The starting design is a nanobody modelled against an ABM domain-containing protein. Every structure and every effect on binding described here comes from computation, with nothing measured.

Target: MIYVVATLTIKPETRAEFIAAATACIAGTRKEPGNIAYDLHESVTDPSKMVFVEQWENAEALVPHRSTEHMKTFGRVAVQCMSAPPKIEIITPEKVDVR

Starting nanobody: QVQLQESGGGLVQAGESLRLSCAASGGTSSINTMGWFRQAPGKEREFVASIIVAVDFGYAMDFVKGRFTISRDNSKNTLYLQMNSLKPEDTAVYYCAATGRPGATDKEEEYDYWGQGTQVTVSS

The predicted pose of the binder on its target:
Amino acid sequence: MIYVVATLTIKPETRAEFIAAATACIAGTRKEPGNIAYDLHESVTDPSKMVFVEQWENAEALVPHRSTEHMKTFGRVAVQCMSAPPKIEIITPEKVDVR
Amino acid sequence: QVQLQESGGGLVQAGESLRLSCAASGGTSSINTMGWFRQAPGKEREFVASIIVAVDFGYAMDFVKGRFTISRDNSKNTLYLQMNSLKPEDTAVYYCAATGRPGATDKEEEYDYWGQGTQVTVSS
């Protein structure tokens, strides 16, 4: 089980277009085998910061995820909204303690 | 050590295309991000594009978006920059760069390995 944190820096004026494209991508991604959780979060203090927090069964599930039509469609919109390369962190947790 | 060698530079007319290559050798399995930077005469080196190897995600800056495409051939450990619709403003030495650091973005200090550069000259 892995977490992915993808931090994107977007042009604030593209927020509505970015969120609309991300919403469609979220819906498609949640149907993929091996996806446990997938959602977009906005920073409340920085209007340029958008963060995907994802949970996947394993890293192998990410391979077909990159090739889906919903990811390709989102990618085309996202690169136009972004003002810097994304920061993508793939995290293998030692322990998850749920309270 | 990772070693990077650029090729494919040259002199072209405005509107033409070039494809730059960067061959990586040495401990290449440790590379997480590869990128292209450029430096025009009398200017600071600037970020052009990067690709995150693990997820095969490329990003190019707005000033070249739609004209330049970054890609990678994993089987040959080779990074490419396809440069279309070249303008005189694109004249620069182009550098291939790489790092094993996770989360590298557009800052040159985040990149640990550098090629020697290849000259691209675009005449009007």

Residues are numbered sequentially along each chain, not by an antibody scheme. The binder leans mostly on CDR2. Its Ile52 rests on target Ile88, Ala54 makes a backbone hydrogen bond to target Arg66, and Phe57 and Tyr59 cover the target loop from Met82 to Pro86. From the framework, Phe47 meets target Pro85, Asp62 forms a salt bridge with target Lys11, and Lys65 bonds to the backbone of target Val79 and Met82. Asp106 of CDR3 also lies against target Pro85. Each mutant is built on, and compared with, the best design so far, called the template.

What happens when the binder takes Tyr59 to Phe and Ala104 to Asn? Tyr59 lies along target Met82, Ala84 and Pro85 and hydrogen bonds to the backbone of the first two, while Ala104 grazes target Pro86. The pair is computed to be neutral, and the template stays. Phe59 still covers the loop but lacks the hydroxyl for those bonds. Asn104 settles against target Pro85 and Pro86, bonding backbone to backbone with the latter, so a gain may offset a loss.

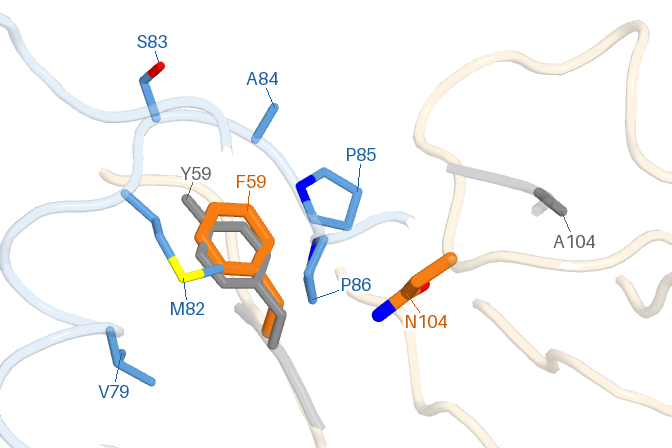
Tyr59 to Phe and Ala104 to Asn beside target Met82 to Pro86, with old side chains gray, new ones orange and target residues blue. Each close-up shows one of several predicted models, with close polar atoms joined by dashes; the text follows the consensus of the predictions, so the two can differ.

How do Ile52 to Met and Val55 to Tyr fare? Ile52 sits on target Ile88, and Val55 only brushes target Arg66, Ile88 and Ile90. This mutant is computed to be unfavorable and is dropped. It has no reliable placement on the target, so the cause is unclear, though two longer side chains might crowd this patch.

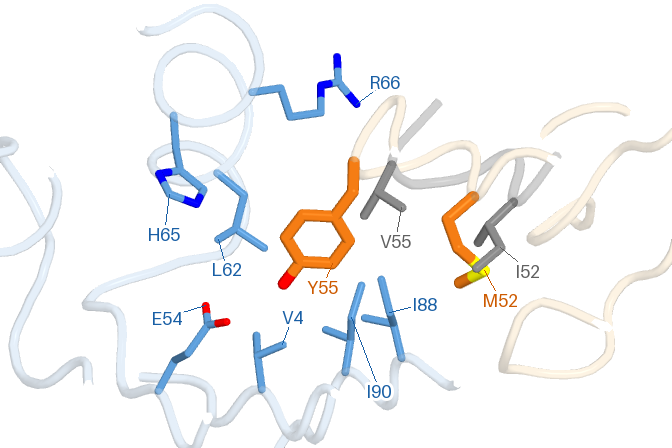
Val55 to Tyr and Ile52 to Met near target Arg66, Ile88 and Ile90.

What about Ala54 to Val with Gly58 to Pro? Ala54 holds target Arg66 through its backbone, and Gly58 has no lasting contact. The combination is computed to be strongly favorable and becomes the template. Val54 reaches target Ile90, and Pro58 nestles against Gly75 and Val79 in a target helix.

The binder also shifts. Its Val53 takes over the backbone bond to target Arg66, Asp56 leans on that arginine, and Phe57 reaches target Leu8. Meanwhile Phe47 leaves target Pro85, and Tyr59 loses its bonds to the target backbone. Added nonpolar contact and a loop stiffened by proline are plausible reasons for the gain, but neither mutation can be credited alone.

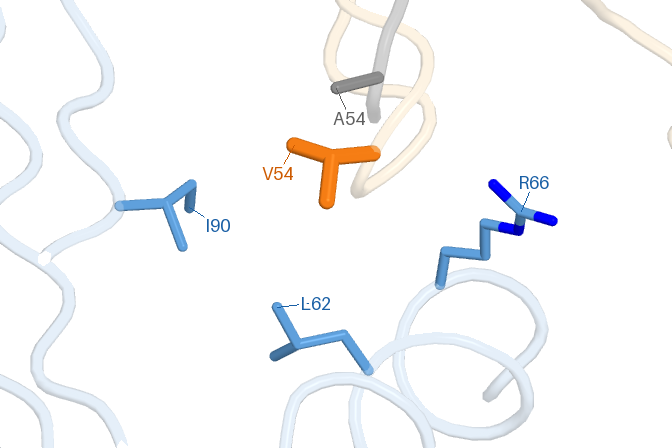
Ala54 to Val among target Leu62, Arg66 and Ile90.

What follows from Asp56 to Leu and Pro58 to Phe? Asp56 lies against target Arg66, and Pro58 against target Gly75 and Val79. The result is computed to be strongly unfavorable, with no dependable bound structure. Removing an acid beside an arginine could be costly, as could replacing a compact, rigid ring with a bulky one.

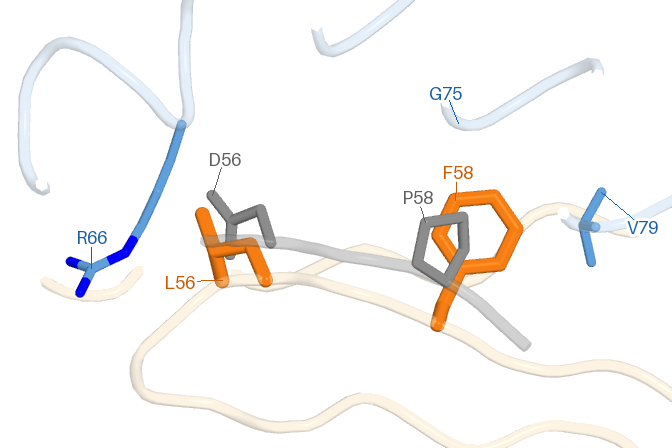
Pro58 to Phe and Asp56 to Leu facing target Arg66, Gly75 and Val79.

How does the binder respond to Val55 to His and Tyr59 to Val? Val55 skims target His65, Arg66, Met71 and Ile88, while Tyr59 spreads over target Met82, Ala84, Pro85 and Pro86. These mutations are computed to be strongly unfavorable, and the binder's position becomes uncertain. Valine probably cannot cover the loop as a broad ring does, and histidine may be a poor match for Ile88.

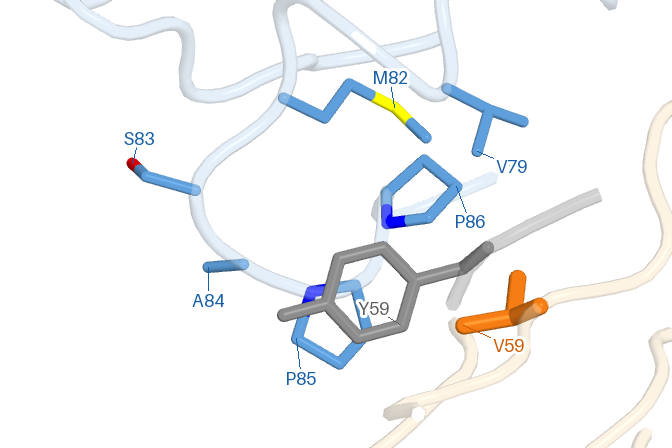
Tyr59 to Val beside target Val79 and Met82 to Pro86.

And Pro58 to Phe paired with Asp106 to His? The proline touches target Gly75 and Val79, and the aspartate touches target Pro85. Again the mutant is computed to be strongly unfavorable and cannot be placed with confidence. Both mutants carrying Phe58 behave this way, which casts suspicion on it without clearing His106.

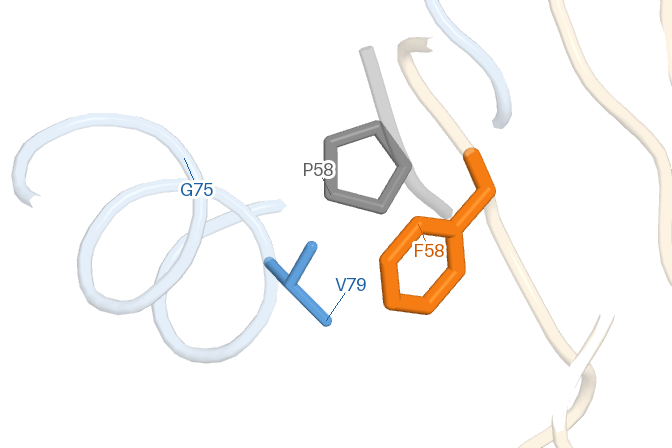
Pro58 to Phe opposite target Gly75 and Val79.

What do Tyr59 to Phe and Asp106 to Glu do? Tyr59 covers much of the target's Met82 to Pro86 loop, and Asp106 meets Pro85 there. Although chemically modest, the changes are computed to be strongly unfavorable.

Both new side chains still touch the loop, but the binder moves. Its Phe47 returns to target Pro85, Asp62 regains target Lys11, and Val55 meets target Arg66. In exchange, Ile52 leaves target Pro86, Val53 loses its bond to target Arg66, and Val54 leaves target Ile90. This resembles a slide back toward the starting arrangement, which may explain why Phe59 is tolerated in a mutant of the starting design yet accompanies a loss here. Glu106 could equally be responsible.

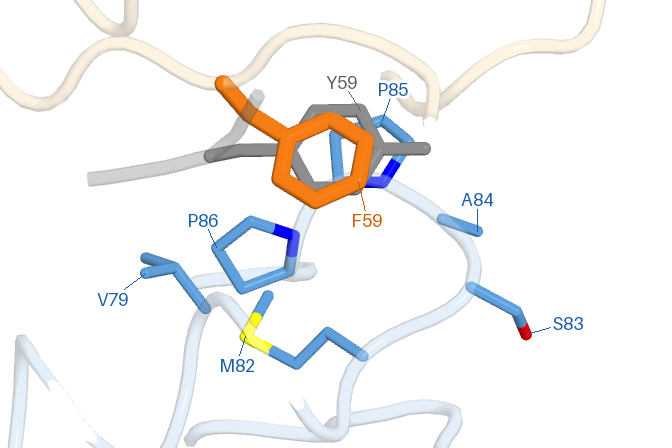
Tyr59 to Phe along target Val79 and Met82 to Pro86.

Where do Ile52 to Val and Gly100 to Leu lead? Ile52 contacts target Pro86 and Ile88, while Gly100 in CDR3 makes no regular contact. This pair is computed to be favorable, and both mutations enter the template. Val52 keeps only Ile88, and Leu100 does not engage the target either. The contacts do not explain the gain, which might come from how the binder's own loops fit together.

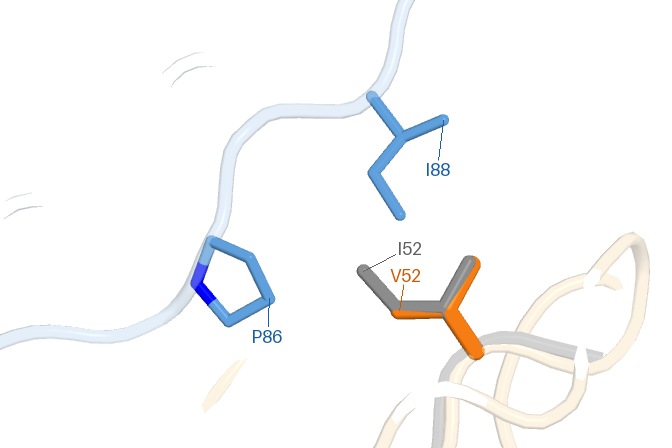
Ile52 to Val next to target Pro86 and Ile88.

What is the effect of Asp56 to Phe and Tyr59 to Met? Asp56 rests on target Arg66, and Tyr59 now spans the whole target stretch from Met82 to Pro86. The effect is computed to be strongly unfavorable, and no trustworthy complex emerges. The acid is gone, and flexible methionine may be a poor substitute for a flat ring.

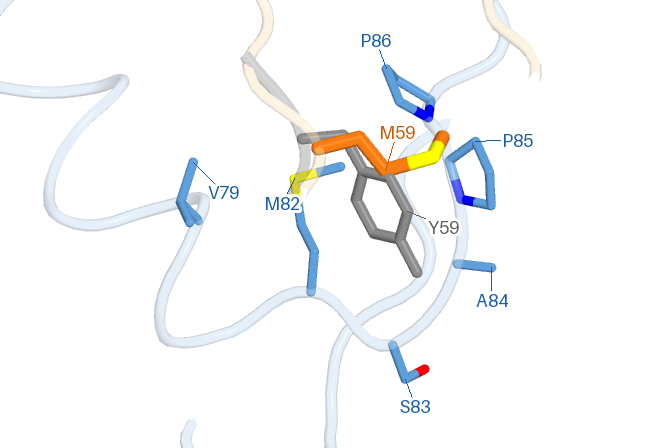
Tyr59 to Met, overlaid on the template's pose, with target Val79 and Met82 to Pro86.

How about Val55 to Leu together with Ala104 to Glu? Val55 is only at the edge of contact with target His65, Arg66, Met71 and Ile88, and Ala104 has no consistent partner. The mutant is computed to be favorable and takes over as the template. Leu55 now rests properly on target Ile88, while Glu104 stays out of steady contact. A slightly longer aliphatic side chain plausibly closes a gap, though an indirect contribution from the glutamate cannot be excluded.

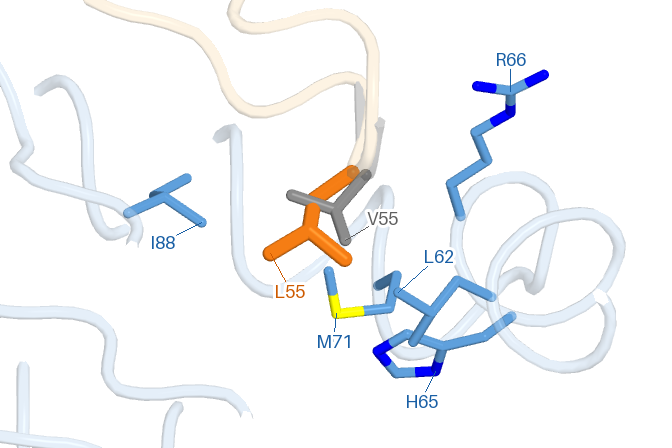
Val55 to Leu among target Leu62, His65, Arg66, Met71 and Ile88.

What comes of Asp56 to Gly and Asp106 to Val? In this template Asp56 forms a salt bridge with target Arg66 as well as lying against it, and Asp106 touches target Pro85. Together they are computed to be strongly unfavorable. Val106 keeps the proline contact, but Gly56 hardly reaches Arg66, and binder Asn74 loses its hydrogen bond to that arginine too. The weakened hold on Arg66 is the likeliest cause.

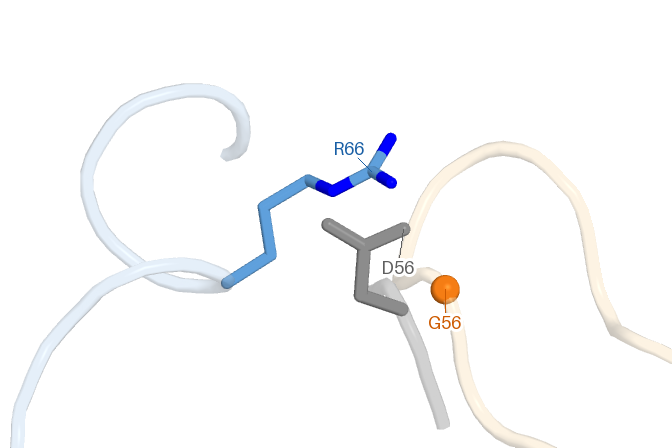
Asp56 to Gly beside target Arg66.

What if Asp56 to Gly comes with Leu55 to Tyr? Leu55 sits on target Ile88, next to the salt bridge between Asp56 and target Arg66. This mutant is also computed to be strongly unfavorable. Tyr55 reaches target Val4, Ala6, Glu54, Met71 and Ile88 and hydrogen bonds to target Tyr38 and Glu54, while binder Asn74 picks up target Ser67. Gly56, however, scarcely meets Arg66. The extra contacts apparently cannot replace the salt bridge, or burying the tyrosine carries its own cost.

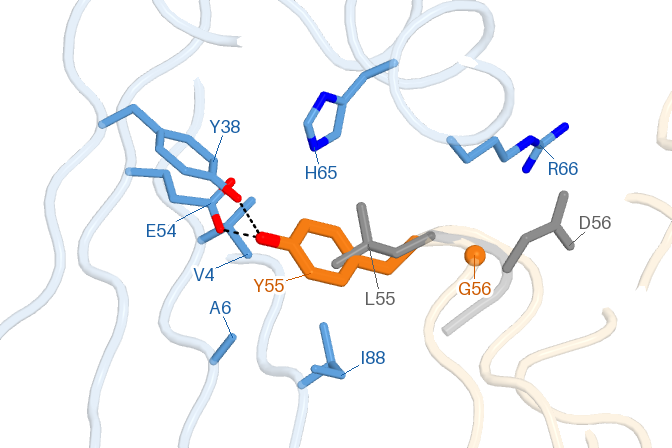
Leu55 to Tyr and Asp56 to Gly with target Val4, Ala6, Tyr38, Glu54, Arg66 and Ile88.

How do Val53 to Asp and Thr105 to Val turn out? Val53 bonds through its backbone to target Arg66, and Thr105 lightly brushes target Pro85. They are computed to be strongly unfavorable. Val105 gains contact with Pro85, but Asp53 holds nothing on the target. Binder Tyr59 also loses target Ser83, and Asn74 loses target Arg66. An acid near an arginine need not pair with it, and this one may disturb the loop instead.

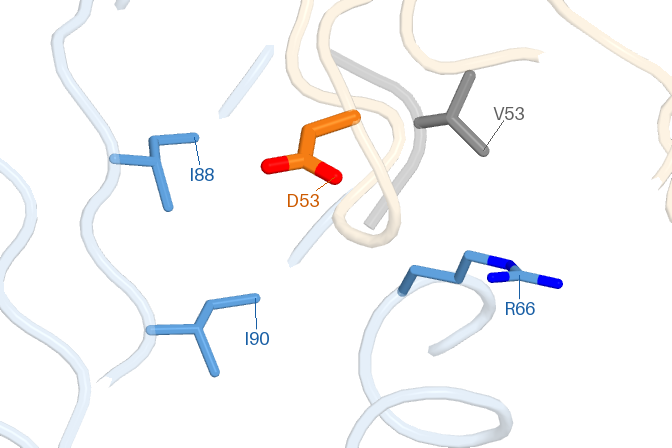
Val53 to Asp near target Arg66, Ile88 and Ile90.

What does the binder make of Val53 to Leu and Pro58 to Ser? Val53 supplies the backbone bond to target Arg66, and Pro58 fits against target Gly75 and Val79. The outcome is computed to be strongly unfavorable. Leu53 keeps its bond and Val54 gains a backbone bond to Arg66, but Ser58 merely skims target Val79 and Met82. The Asp56 salt bridge and the Asn74 hydrogen bond to Arg66 both disappear, suggesting that CDR2 settles differently, perhaps for want of the proline.

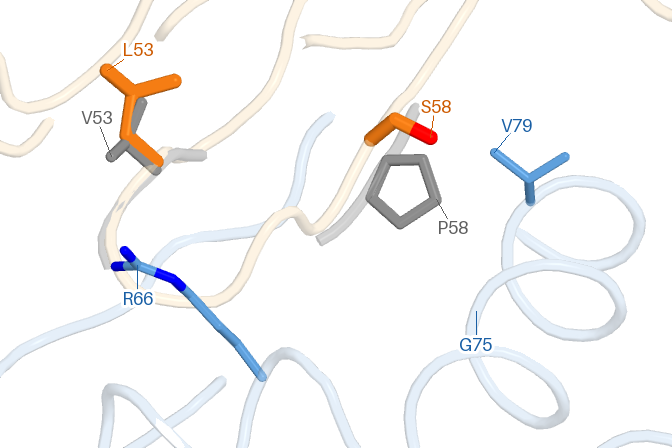
Pro58 to Ser and Val53 to Leu with target Arg66, Gly75 and Val79.

What about Leu55 to Gln and Thr105 to Ile? Leu55 leans on target Ile88, and Thr105 is just within reach of target Pro85. Computed to be strongly unfavorable, this mutant finds no convincing place on the target. A polar amide may suit Ile88 poorly, although the part played by Ile105 is unknown.

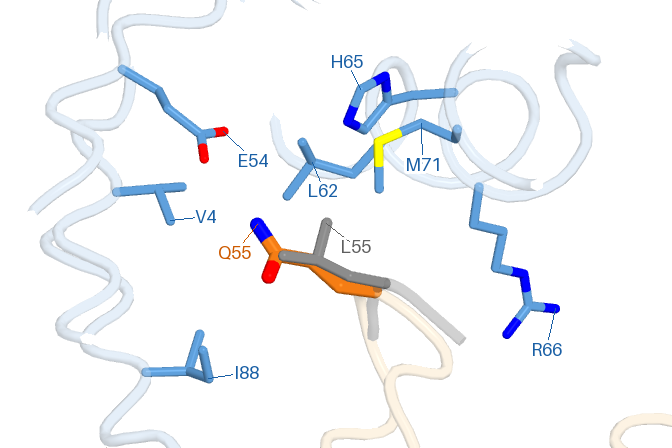
Leu55 to Gln near target Leu62, His65, Arg66, Met71 and Ile88.

What happens with Val52 to Ile and Glu104 to Ala, which restore two starting residues? Val52 touches target Ile88, and Glu104 has no settled contact. The double reversion is computed to be strongly unfavorable and leaves the binding mode unresolved. Both residues are tolerated in earlier templates, so context seems to matter. Ile52 might crowd Leu55, which shares target Ile88, or Glu104 may help indirectly, but the contacts do not settle it.

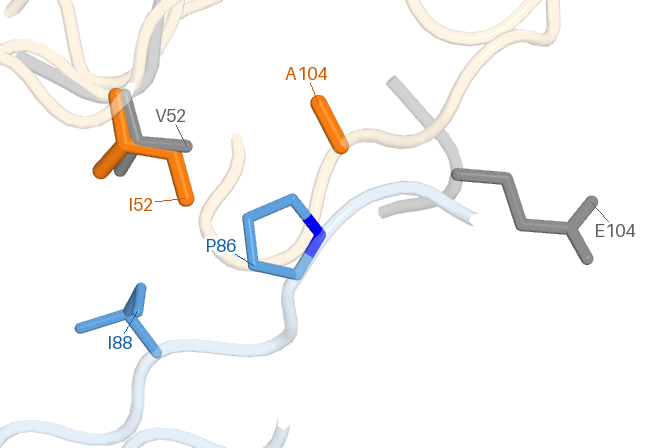
Val52 to Ile beside target Pro86 and Ile88.

How do Asp56 to Thr and Pro58 to Ile compare with the template? Asp56 pairs with target Arg66, and Pro58 abuts target Gly75 and Val79. The mutant is computed to be strongly unfavorable, without a credible docked structure. Threonine cannot form a salt bridge, and isoleucine, though nonpolar, does not constrain the backbone as proline does. Either loss could matter.

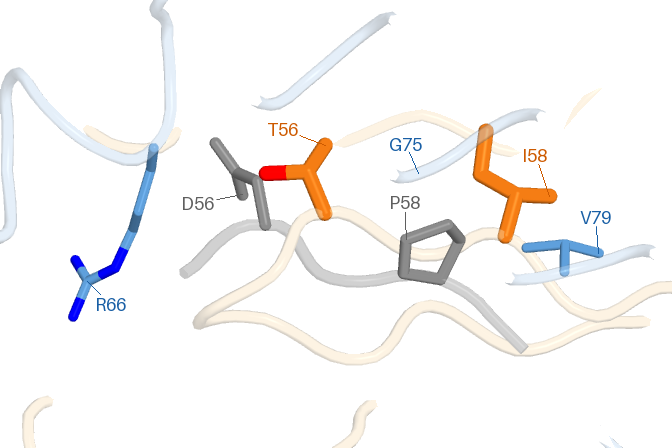
Pro58 to Ile and Asp56 to Thr opposite target Arg66, Gly75 and Val79.

What results from Pro58 to Arg and Thr105 to Tyr? Pro58 lies on the target helix at Gly75 and Val79, while Thr105 grazes target Pro85. This too is computed to be strongly unfavorable, and its orientation is uncertain. A long, charged side chain seems ill suited to that shallow nonpolar spot, though Tyr105 may share the blame.

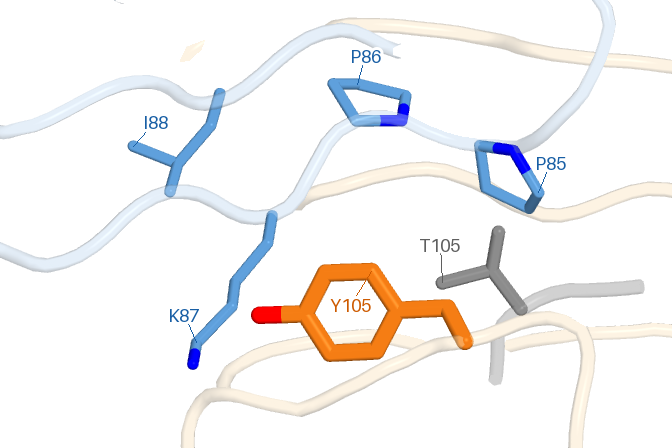
Thr105 to Tyr alongside target Pro85, Pro86, Lys87 and Ile88.

And what of Val54 to Trp with Asp106 to Tyr? Val54 rests on target Ile90, and Asp106 on target Pro85. The two aromatics are computed to be strongly unfavorable. Trp54 gives up Ile90 and makes a backbone bond to target Arg66, while Tyr106 stays on Pro85. Binder Phe47, Phe57 and Pro102 gain target Pro85, Gly75 and Glu89 respectively, but Asp56 loses target Arg66 entirely and Phe57 leaves target Leu8. The bulky indole may push CDR2 out of its seat.

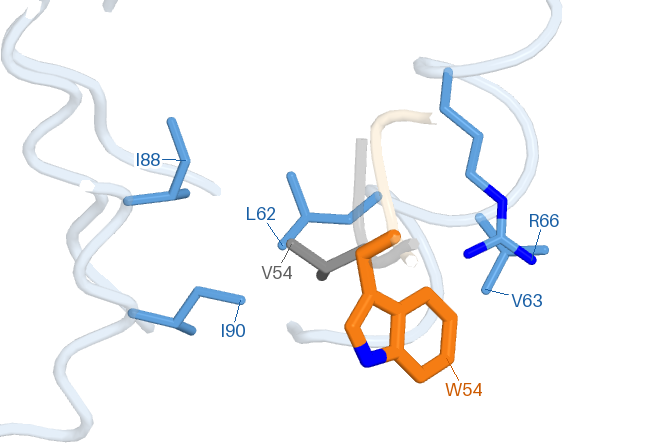
Val54 to Trp among target Leu62, Val63, Arg66, Ile88 and Ile90.

The best design overall is the template carrying Ile52 to Val, Ala54 to Val, Val55 to Leu, Gly58 to Pro, Gly100 to Leu and Ala104 to Glu. It is computed to be far more favorable than the start, and its interface is predicted with confidence.

Final nanobody: QVQLQESGGGLVQAGESLRLSCAASGGTSSINTMGWFRQAPGKEREFVASIVVVLDFPYAMDFVKGRFTISRDNSKNTLYLQMNSLKPEDTAVYYCAATLRPGETDKEEEYDYWGQGTQVTVSS

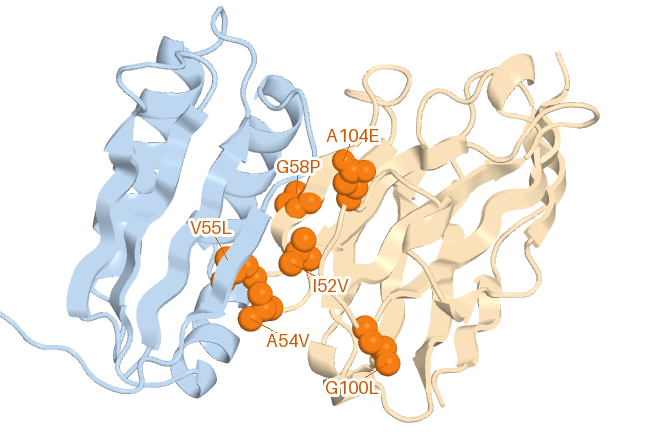
The final complex, with the target pale blue, the binder pale orange and side chains that differ from the start as orange spheres.

For this target, the predictions favor an interface carried by CDR2, with modest aliphatic side chains on the target's strand: Val52 and Leu55 on Ile88, and Val54 on Ile90. They favor a rigid Pro58 against target Gly75 and Val79. Aromatic rings belong next to it, with Phe57 among target Leu8, Phe74, Ala78, Met82 and Pro86, and Tyr59 along the target's Met82 to Pro86 loop.

Target Arg66 is the main polar anchor, held by the binder's Asp56 carboxylate, Val53 backbone and Asn74. At the margins, binder Lys65 bonds to the backbone of target Val79 and Met82, and Asp106 rests on target Pro85. Binder Lys65 and Arg72 sit near like charges, target Lys11 and Arg66 respectively, and relieving these is untested.

Since mutations always come in pairs, single positions are judged by inference. Still, the predictions argue against replacing the binder's Asp56, Pro58 or Asp106, losing the ring at 59, or putting large rings at 54 or 55 or polar groups at 53 or 55. They also argue against accepting new contacts at the price of the hold on target Arg66.